# Reading a nanobody interface, mutation by mutation

The target is an FHA domain-containing protein from Drosophilinae.

Target sequence: MASLTIKGLPTQVMHTYQVLRIGSDVNDKTLTFCLNDKSIDKLHATLTRYEKGLFLVNESRHGSVSVNGKKVGGPVHITYRDTYRGCVRLRFGHTEALLRVSGSLTG

Starting nanobody, numbered sequentially along the chain: QLQLVESGGGLVQAGGSMRLSCAASGSVSGYVVGWHRQAPGKQRELVAAIFYRGTAYDDSVKGRFTISRDNTKNTVYLQMNSLKVEDTAVYYCARFGGASDPNYAYWGQGTQVTVSS

Folding the sequences together gives this model.
């Protein structure tokens, strides 16, 4: 099971092969999370679930994405091995998010 | 409805190269597209993915396979080099769905790749 929670917004459960799109472009109807935060690019990040884990991609031109406090610049693979007590701390610009990952990633 | 058709598979000797194509009936620009494979008796697994601003690969194919996209042709490619017998599988392309998409992914019917020693 995989889900992403951003404070003040509904938790999004991810099915296998689903993509969450995080950004600030109010005109982009494909965004899963549209954030009103100056540190968030129009399309800032994508989080993709597949059979063995997740890919987190910094899609921003100049924005930051962090995994457990460590900034990442390109696609990174997230598995249960990146979890602490079933969670991975993500940050998009200044916005924190919590990724929950169980040992089974089937939806 | 989006249709995906794979082509380019066949028989190749180990050490050889092959390019697979995934033609889409509509735009795949802005979507995550993956190449997957399923060997006999095995579960289907992702081998390569192309994102808006990058690519990622399974460790078993990194450095040997390259995923690419031609948005003007709505086509995604998988260039496979230094092929090994272990790469033998049916290869599928998929366009991943958004969180609110009622379909989780759109799949092609697959193309067989057979690598002989």
């Amino acid at each position: 099971m995989a889900s992403l929670t951003i404070k003040g917004l509904p938790t999004q459960v991810m099915h296998t092969y689903q993509v969450l799109r995080i950004g600030s472009d109010v005109n982009d109807k494909t965004l899963t999370f549209c954030l009103n935060d100056k540190s968030i690019d129009k399309l800032h990040a994508t989080l993709t679930r597949y059979e063995k884990g997740l890919f987190l991609v910094n899609e921003s031109r100049h924005g930051s994405v962090s995994v457990n406090g460590k900034k990442v610049g390109g696609p990174v693979h997230i598995t249960y091995r990146d979890t602490y007590r079933g969670c991975v701390r993500l940050r998009f610009g200044h916005t924190e998010a919590l990724l929950r990952v169980s040992g089974s990633l089937t939806g | 409805q989006l249709q995906l058709v794979e082509s380019g598979g066949g028989l190749v000797q180990a050490g050889g190269s092959m390019r697979l194509s995934c033609a889409a009936s509509g735009s795949v620009s802005g979507y995550v597209v993956g190449w997957h494979r399923q060997a006999p008796g095995k579960q289907r697994e992702l081998v390569a993915a192309i994102f808006y601003r990058g690519t990622a690969y399974d460790d078993s194919v990194k450095g040997r396979f390259t995923i690419s996209r031609d948005n003007t042709k709505n086509t995604v490619y998988l260039q496979m080099n230094s092929l090994k017998v272990e790469d033998t599988a049916v290869y599928y392309c998929a366009r991943f769905g958004g969180a609110s998409d009622p379909n989780y992914a759109y799949w092609g019917q697959g193309t067989q790749v057979t690598v002989s020693s």

Every structure and binding effect here is a computed prediction, and nothing has been measured.

## R53S

Q: R53S would impair predicted recognition of the target. True?

A: Not true; predicted recognition stays about steady. In the binder's CDR2 loop, R53 rests against target E59 and hydrogen-bonds with it, close to the like charge of target R61. Serine keeps the packing and the bond from its own backbone, and its side chain also bonds to E59. Arginine's length and charge therefore seem dispensable. The starting nanobody remains the baseline, the design each candidate must beat.

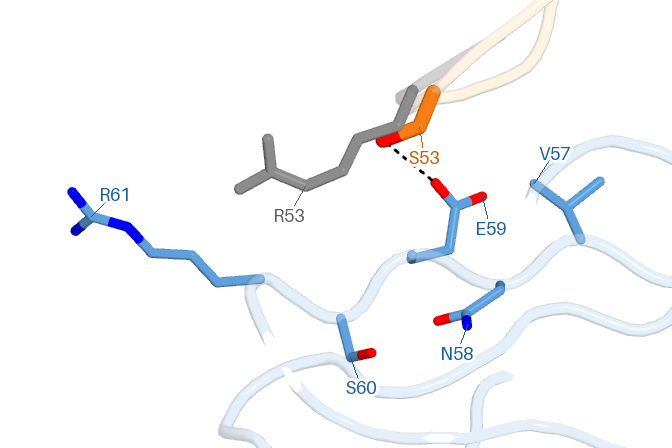
R53S near target E59 and R61, with the old side chain gray, the new one orange and target residues blue. Only one of the repeated predictions is pictured each time, with dashes for its possible hydrogen bonds; the description keeps to bonds found in a majority of the models.

## R53N

Q: Is predicted binding gained or reduced with R53N?

A: Neither; it is essentially unchanged. Asparagine preserves the packing and backbone hydrogen bond to target E59, while its side chain bonds to the backbone of target N58 instead of E59. One polar contact apparently substitutes for another, and the baseline keeps arginine.

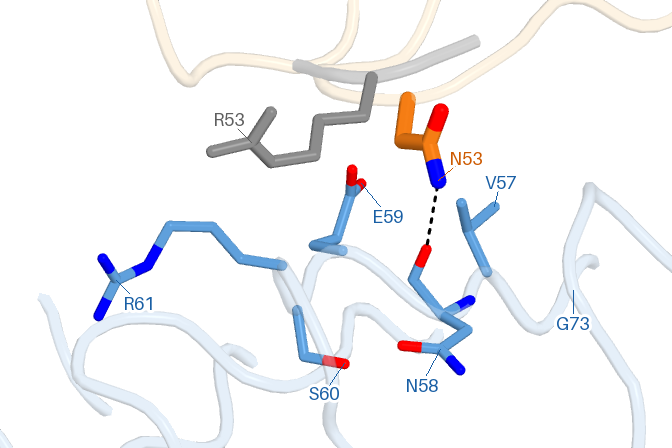
R53N beside target N58, E59 and R61.

## G97A

Q: Relative to the baseline, is the G97A candidate predicted to be a tighter or a looser binder?

A: Neither; modelled affinity roughly matches. In CDR3, G97 makes backbone-to-backbone hydrogen bonds with target strand residues Y17 and V19, whereas alanine only grazes that strand. Elsewhere, binder H36 gains a hydrogen bond to target E51, binder A99 settles against target Q18, and binder D58 loses its salt bridge to target K52. Gains may offset losses. Glycine stays.

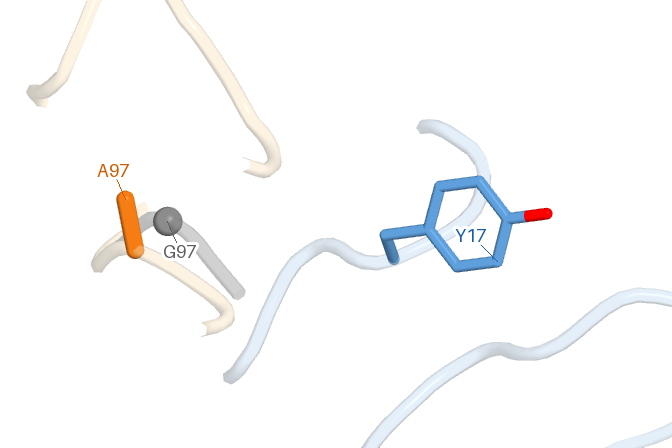
G97A next to target Y17.

## R53D

Q: R53D would be expected to impair recognition. True?

A: True, and severely. Arginine has defined contacts with target E59, but the aspartate candidate cannot be placed reliably on the target. A negative charge might look attractive near target R61, yet the immediate partner, E59, is itself acidic. Since the similarly sized, neutral asparagine is tolerated, repulsion is a plausible cause.

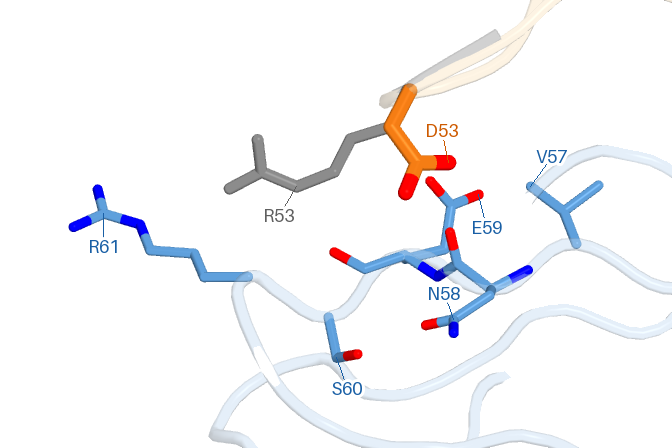
R53D laid onto the earlier design's pose, near target E59 and R61.

## G54I

Q: Does G54I raise or reduce predicted binding?

A: It reduces it. G54 in CDR2 only brushes target P75. Isoleucine reaches target F55, P75, V76 and H77, but the nanobody shifts. Binder G30 loses its backbone hydrogen bond to target R21, and binder V32 moves from target V19 to T48 and F55. The added packing seems to come at the expense of the wider fit.

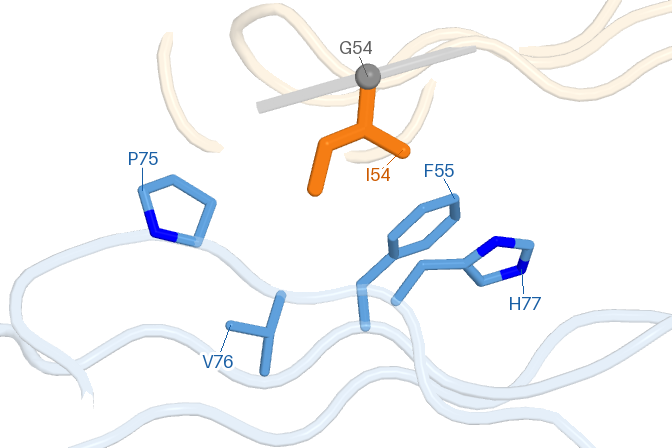
G54I with target F55, P75, V76 and H77, the old binder laid onto the new pose.

## V32K

Q: Is the V32K candidate modelled as tighter or looser than the baseline?

A: Much looser. V32 in CDR1 makes a hydrophobic contact with target V19, and with lysine no dependable binding arrangement emerges. A long, charged side chain probably finds too little room, or too little water, against this strand.

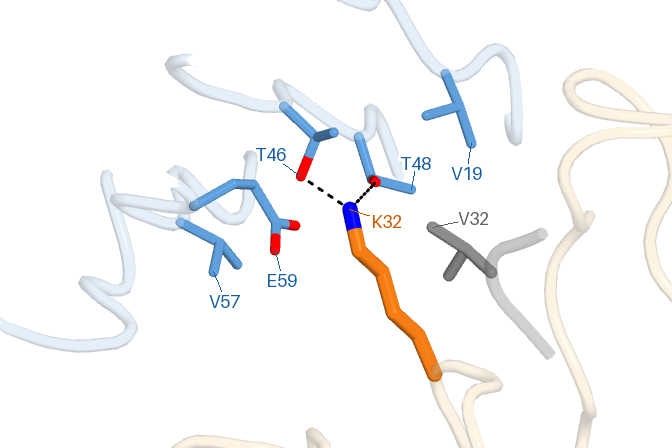
V32K among target V19, T46, T48 and V57.

## R53Y

Q: R53Y would weaken computed recognition of the target. True?

A: True, it would be weaker. Tyrosine still lies against target E59 but lacks the hydrogen bonds made by arginine. Binder Y52 also leaves target L43, binder G97 loses its backbone bond to target Y17, and the salt bridge from binder D58 to target K52 goes. The rigid ring may fit poorly where serine and asparagine preserve hydrogen bonding.

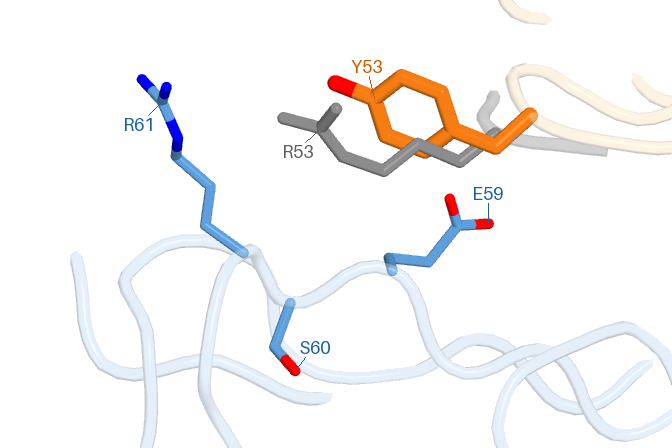
R53Y alongside target E59, S60 and R61.

## F51T

Q: With F51T, is modelled binding gained or reduced?

A: Reduced. F51 in CDR2 covers a hydrophobic patch formed by target F55, V57 and P75. The threonine candidate's placement is uncertain, so its contacts cannot be read. A small polar side chain presumably cannot cover the surface that the ring does.

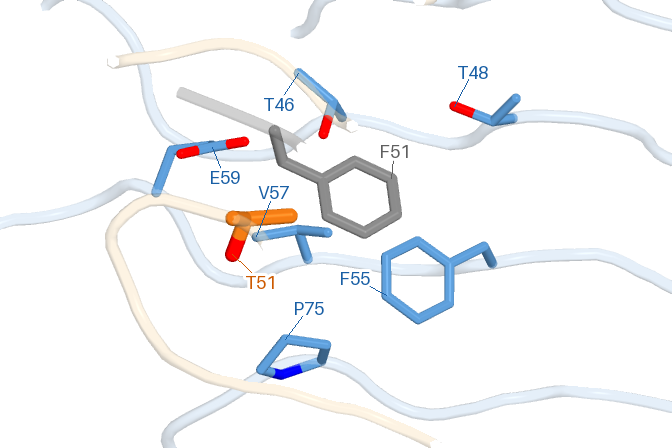
F51T facing target F55, V57 and P75.

## R53G

Q: Against the baseline, should we expect the R53G candidate to bind more tightly or more loosely?

A: Far more loosely, by prediction. Arginine's contacts with target E59 give way to a complex with no settled geometry. Serine is tolerated, so losing the long side chain is not explanation enough. Glycine may make the loop too flexible to present its backbone to E59.

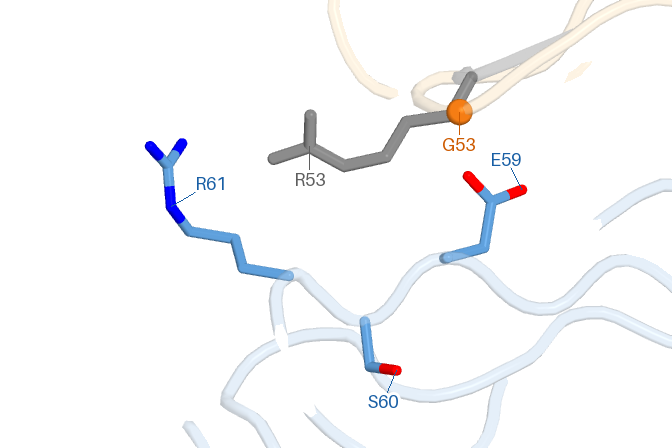
R53G near target E59, S60 and R61.

## Y52P

Q: Y52P would impair modelled recognition. True?

A: Not true; recognition is predicted to improve. Y52 in CDR2 touches target L43 and E59. Proline keeps only the E59 contact, and binder D58 loses its salt bridge to target K52, so the contacts do not explain the gain. Proline restricts the backbone and might hold the loop in a suitable shape. Y52P enters the baseline.

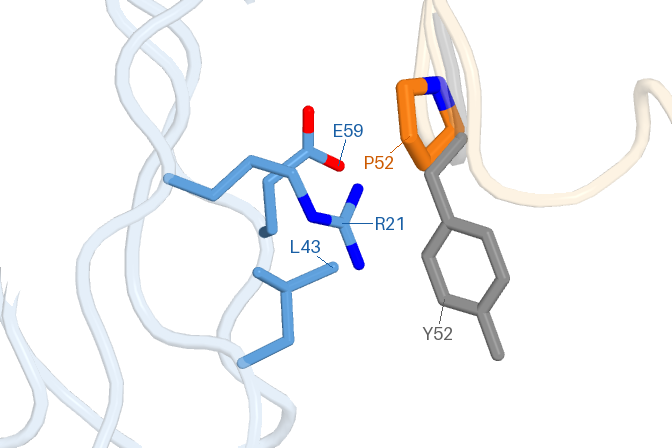
Y52P with target R21, L43 and E59.

## R53H

Q: Is computed binding gained or reduced when R53H is added?

A: Greatly reduced. In the new baseline, binder R53 still leans on target E59 and bonds to it through its backbone. With histidine, no trustworthy placement is found. Taken with tyrosine, this suggests that rings suit the position poorly, even those able to hydrogen-bond.

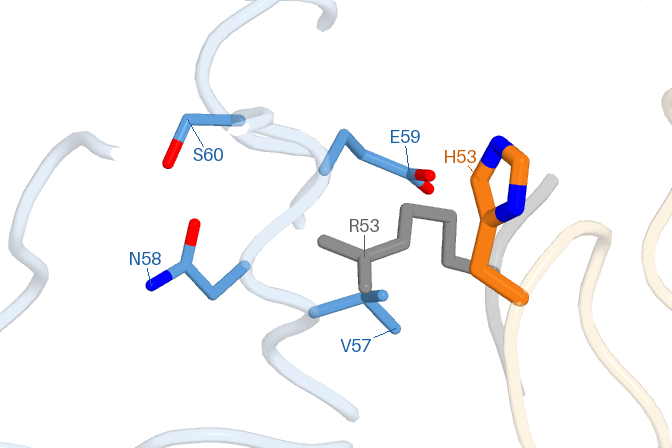
R53H beside target V57, N58, E59 and S60.

## R53G alongside P52

Q: With proline now next door, is the R53G candidate predicted to be tighter or looser than the baseline?

A: Much looser again. Where arginine holds onto target E59, glycine leaves the nanobody's position unresolved. Whatever stiffness binder P52 supplies, it does not appear to compensate for a neighbouring glycine.

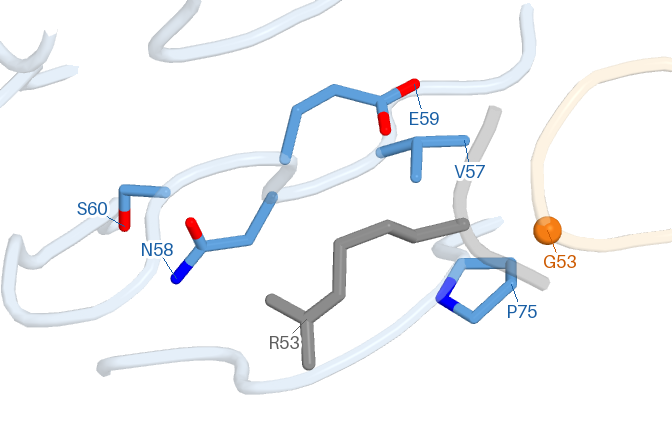
R53G with target N58, E59, S60 and P75.

## F96S

Q: F96S would harm predicted recognition of the target. True?

A: True, by a wide margin. F96 in CDR3 spans target Y17, V19 and T48, while serine reaches only Y17. The nanobody shifts, separating binder G30 from target R21, binder V32 from target V19 and binder F51 from target V57. New hydrogen bonds from binder H36 to target Y17 and E51 do not make up the loss. The phenyl ring likely anchors the binder across these strands.

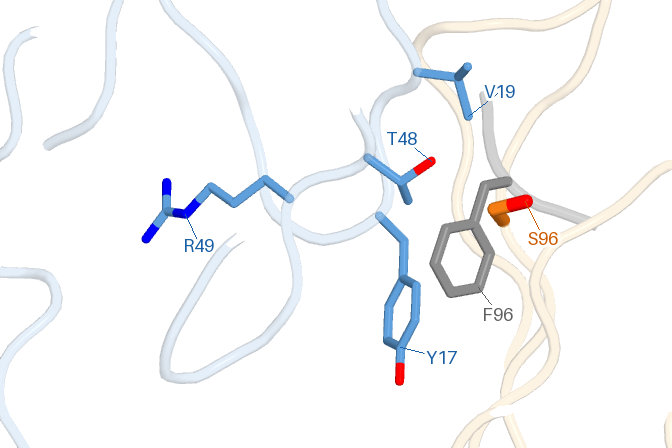
F96S against target Y17, V19 and T48.

## S100L

Q: Does S100L bring a gain or a reduction in predicted binding?

A: A gain. S100 in CDR3 has no consistent partner on the target, and leucine just reaches target K29. It may meet the hydrocarbon part of that lysine or influence the loop's shape, but so faint a contact explains little. S100L joins Y52P in the baseline.

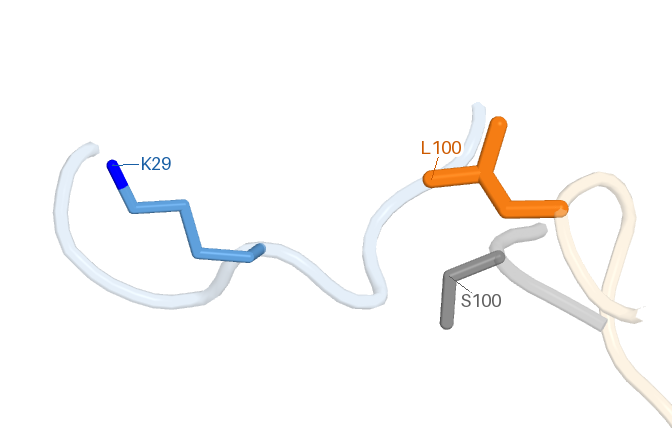
S100L near target K29.

## A56V

Q: Compared with the baseline, is the A56V candidate computed to be a tighter or a looser binder?

A: Far looser. A56 in CDR2 sits against target F55. Valine keeps that contact and adds target P75, while binder F51 loses its own contact with P75. The branched side chain may crowd the ring away from part of its patch, which would make even this small addition costly.

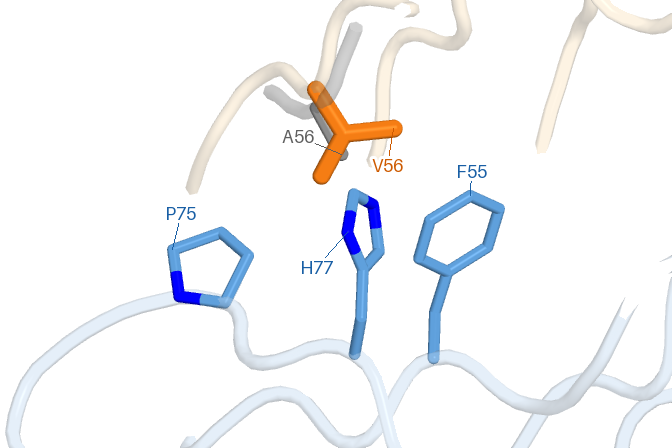
A56V beside target F55, P75 and H77.

## V32T

Q: V32T would be predicted to impair recognition. True?

A: Not true; modelled recognition holds about level. Valine contacts target V19, whereas threonine lies against target T48 and hydrogen-bonds to it. The salt bridge from binder D58 to target K52 also returns. Unlike lysine, threonine is uncharged and close to valine in shape, which may be why it is tolerated. The baseline keeps valine.

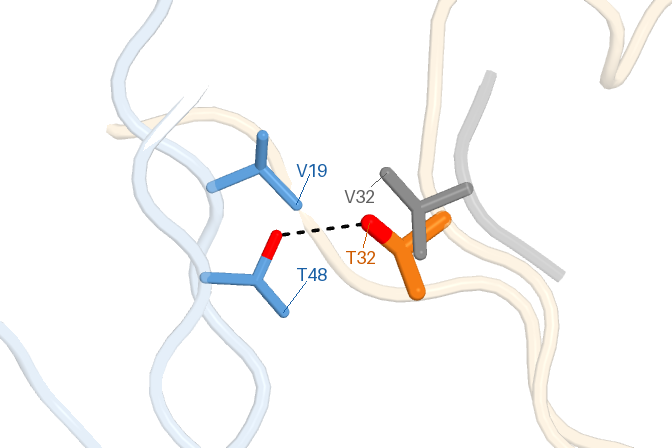
V32T with target V19 and T48.

## G98I

Q: Is expected binding gained or reduced with G98I?

A: Gained. G98 in CDR3 only skims target Q18 and V19, while isoleucine nestles against target R21 and T30. Binder D58 regains its salt bridge to target K52, though binder A105 leaves target Y17. The side chain seems to fill unused space, without the shift that accompanies G54I. G98I is carried forward.

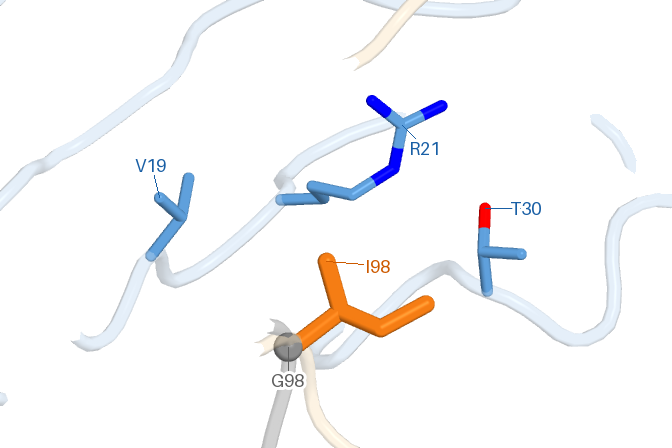
G98I among target V19, R21 and T30.

## F51L

Q: Is the F51L candidate predicted to hold the target more tightly or more loosely than the baseline?

A: Much more loosely. Phenylalanine reaches target F55, V57 and P75, but leucine retains only F55. Binder P52 loses its packing on target E59, binder R53 its backbone bond to that residue, and binder G30 its backbone bond to target R21. With both threonine and leucine falling short, the broad, flat ring appears to matter beyond hydrophobicity alone.

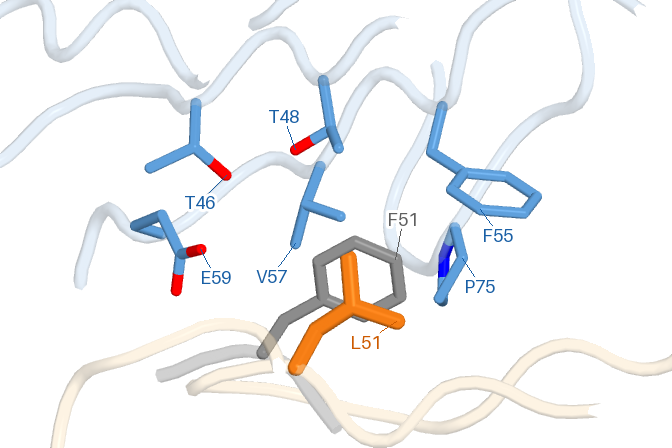
F51L facing target F55, V57, E59 and P75.

## The resulting design

The best design is Y52P+S100L+G98I. It is predicted to bind far better than the starting nanobody, and its interface is modelled with confidence.

Final sequence: QLQLVESGGGLVQAGGSMRLSCAASGSVSGYVVGWHRQAPGKQRELVAAIFPRGTAYDDSVKGRFTISRDNTKNTVYLQMNSLKVEDTAVYYCARFGIALDPNYAYWGQGTQVTVSS

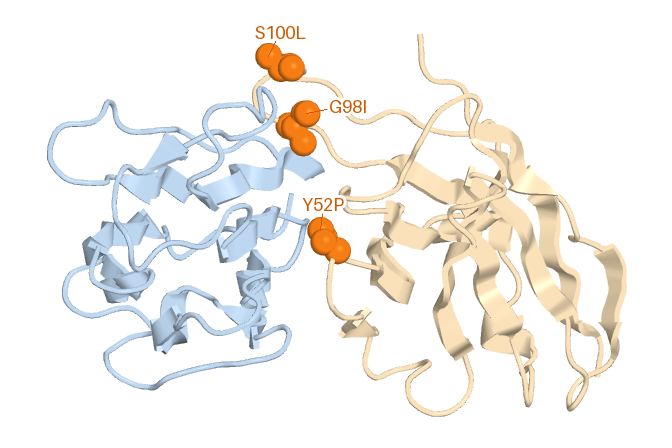
The whole final complex, with the target pale blue, the binder pale orange and the side chains of Y52P+S100L+G98I as orange spheres.

## What this target wants from a binder

The predictions favor two aromatic anchors on the binder: F51 over target F55, V57 and P75, and F96 over target Y17, V19 and T48. Nearby binder positions do best with small residues: glycine at 54, alanine at 56, and valine or threonine at 32.

Facing target E59, they favor proline at binder position 52 and arginine, serine or asparagine at 53, all three of which preserve a backbone hydrogen bond to that glutamate. In CDR3 they favor aliphatic side chains, with I98 against target R21 and T30, and L100 resting on target K29 in the final model. The salt bridge from binder D58 to target K52 comes and goes without tracking the outcome, so it is a poor guide.

The changes to avoid, on these predictions, are shrinking either anchor, adding bulk at binder positions 54 or 56, placing lysine at 32, and putting aspartate, glycine or an aromatic ring at 53. Extra packing is favored where it leaves the anchors and the overall fit undisturbed.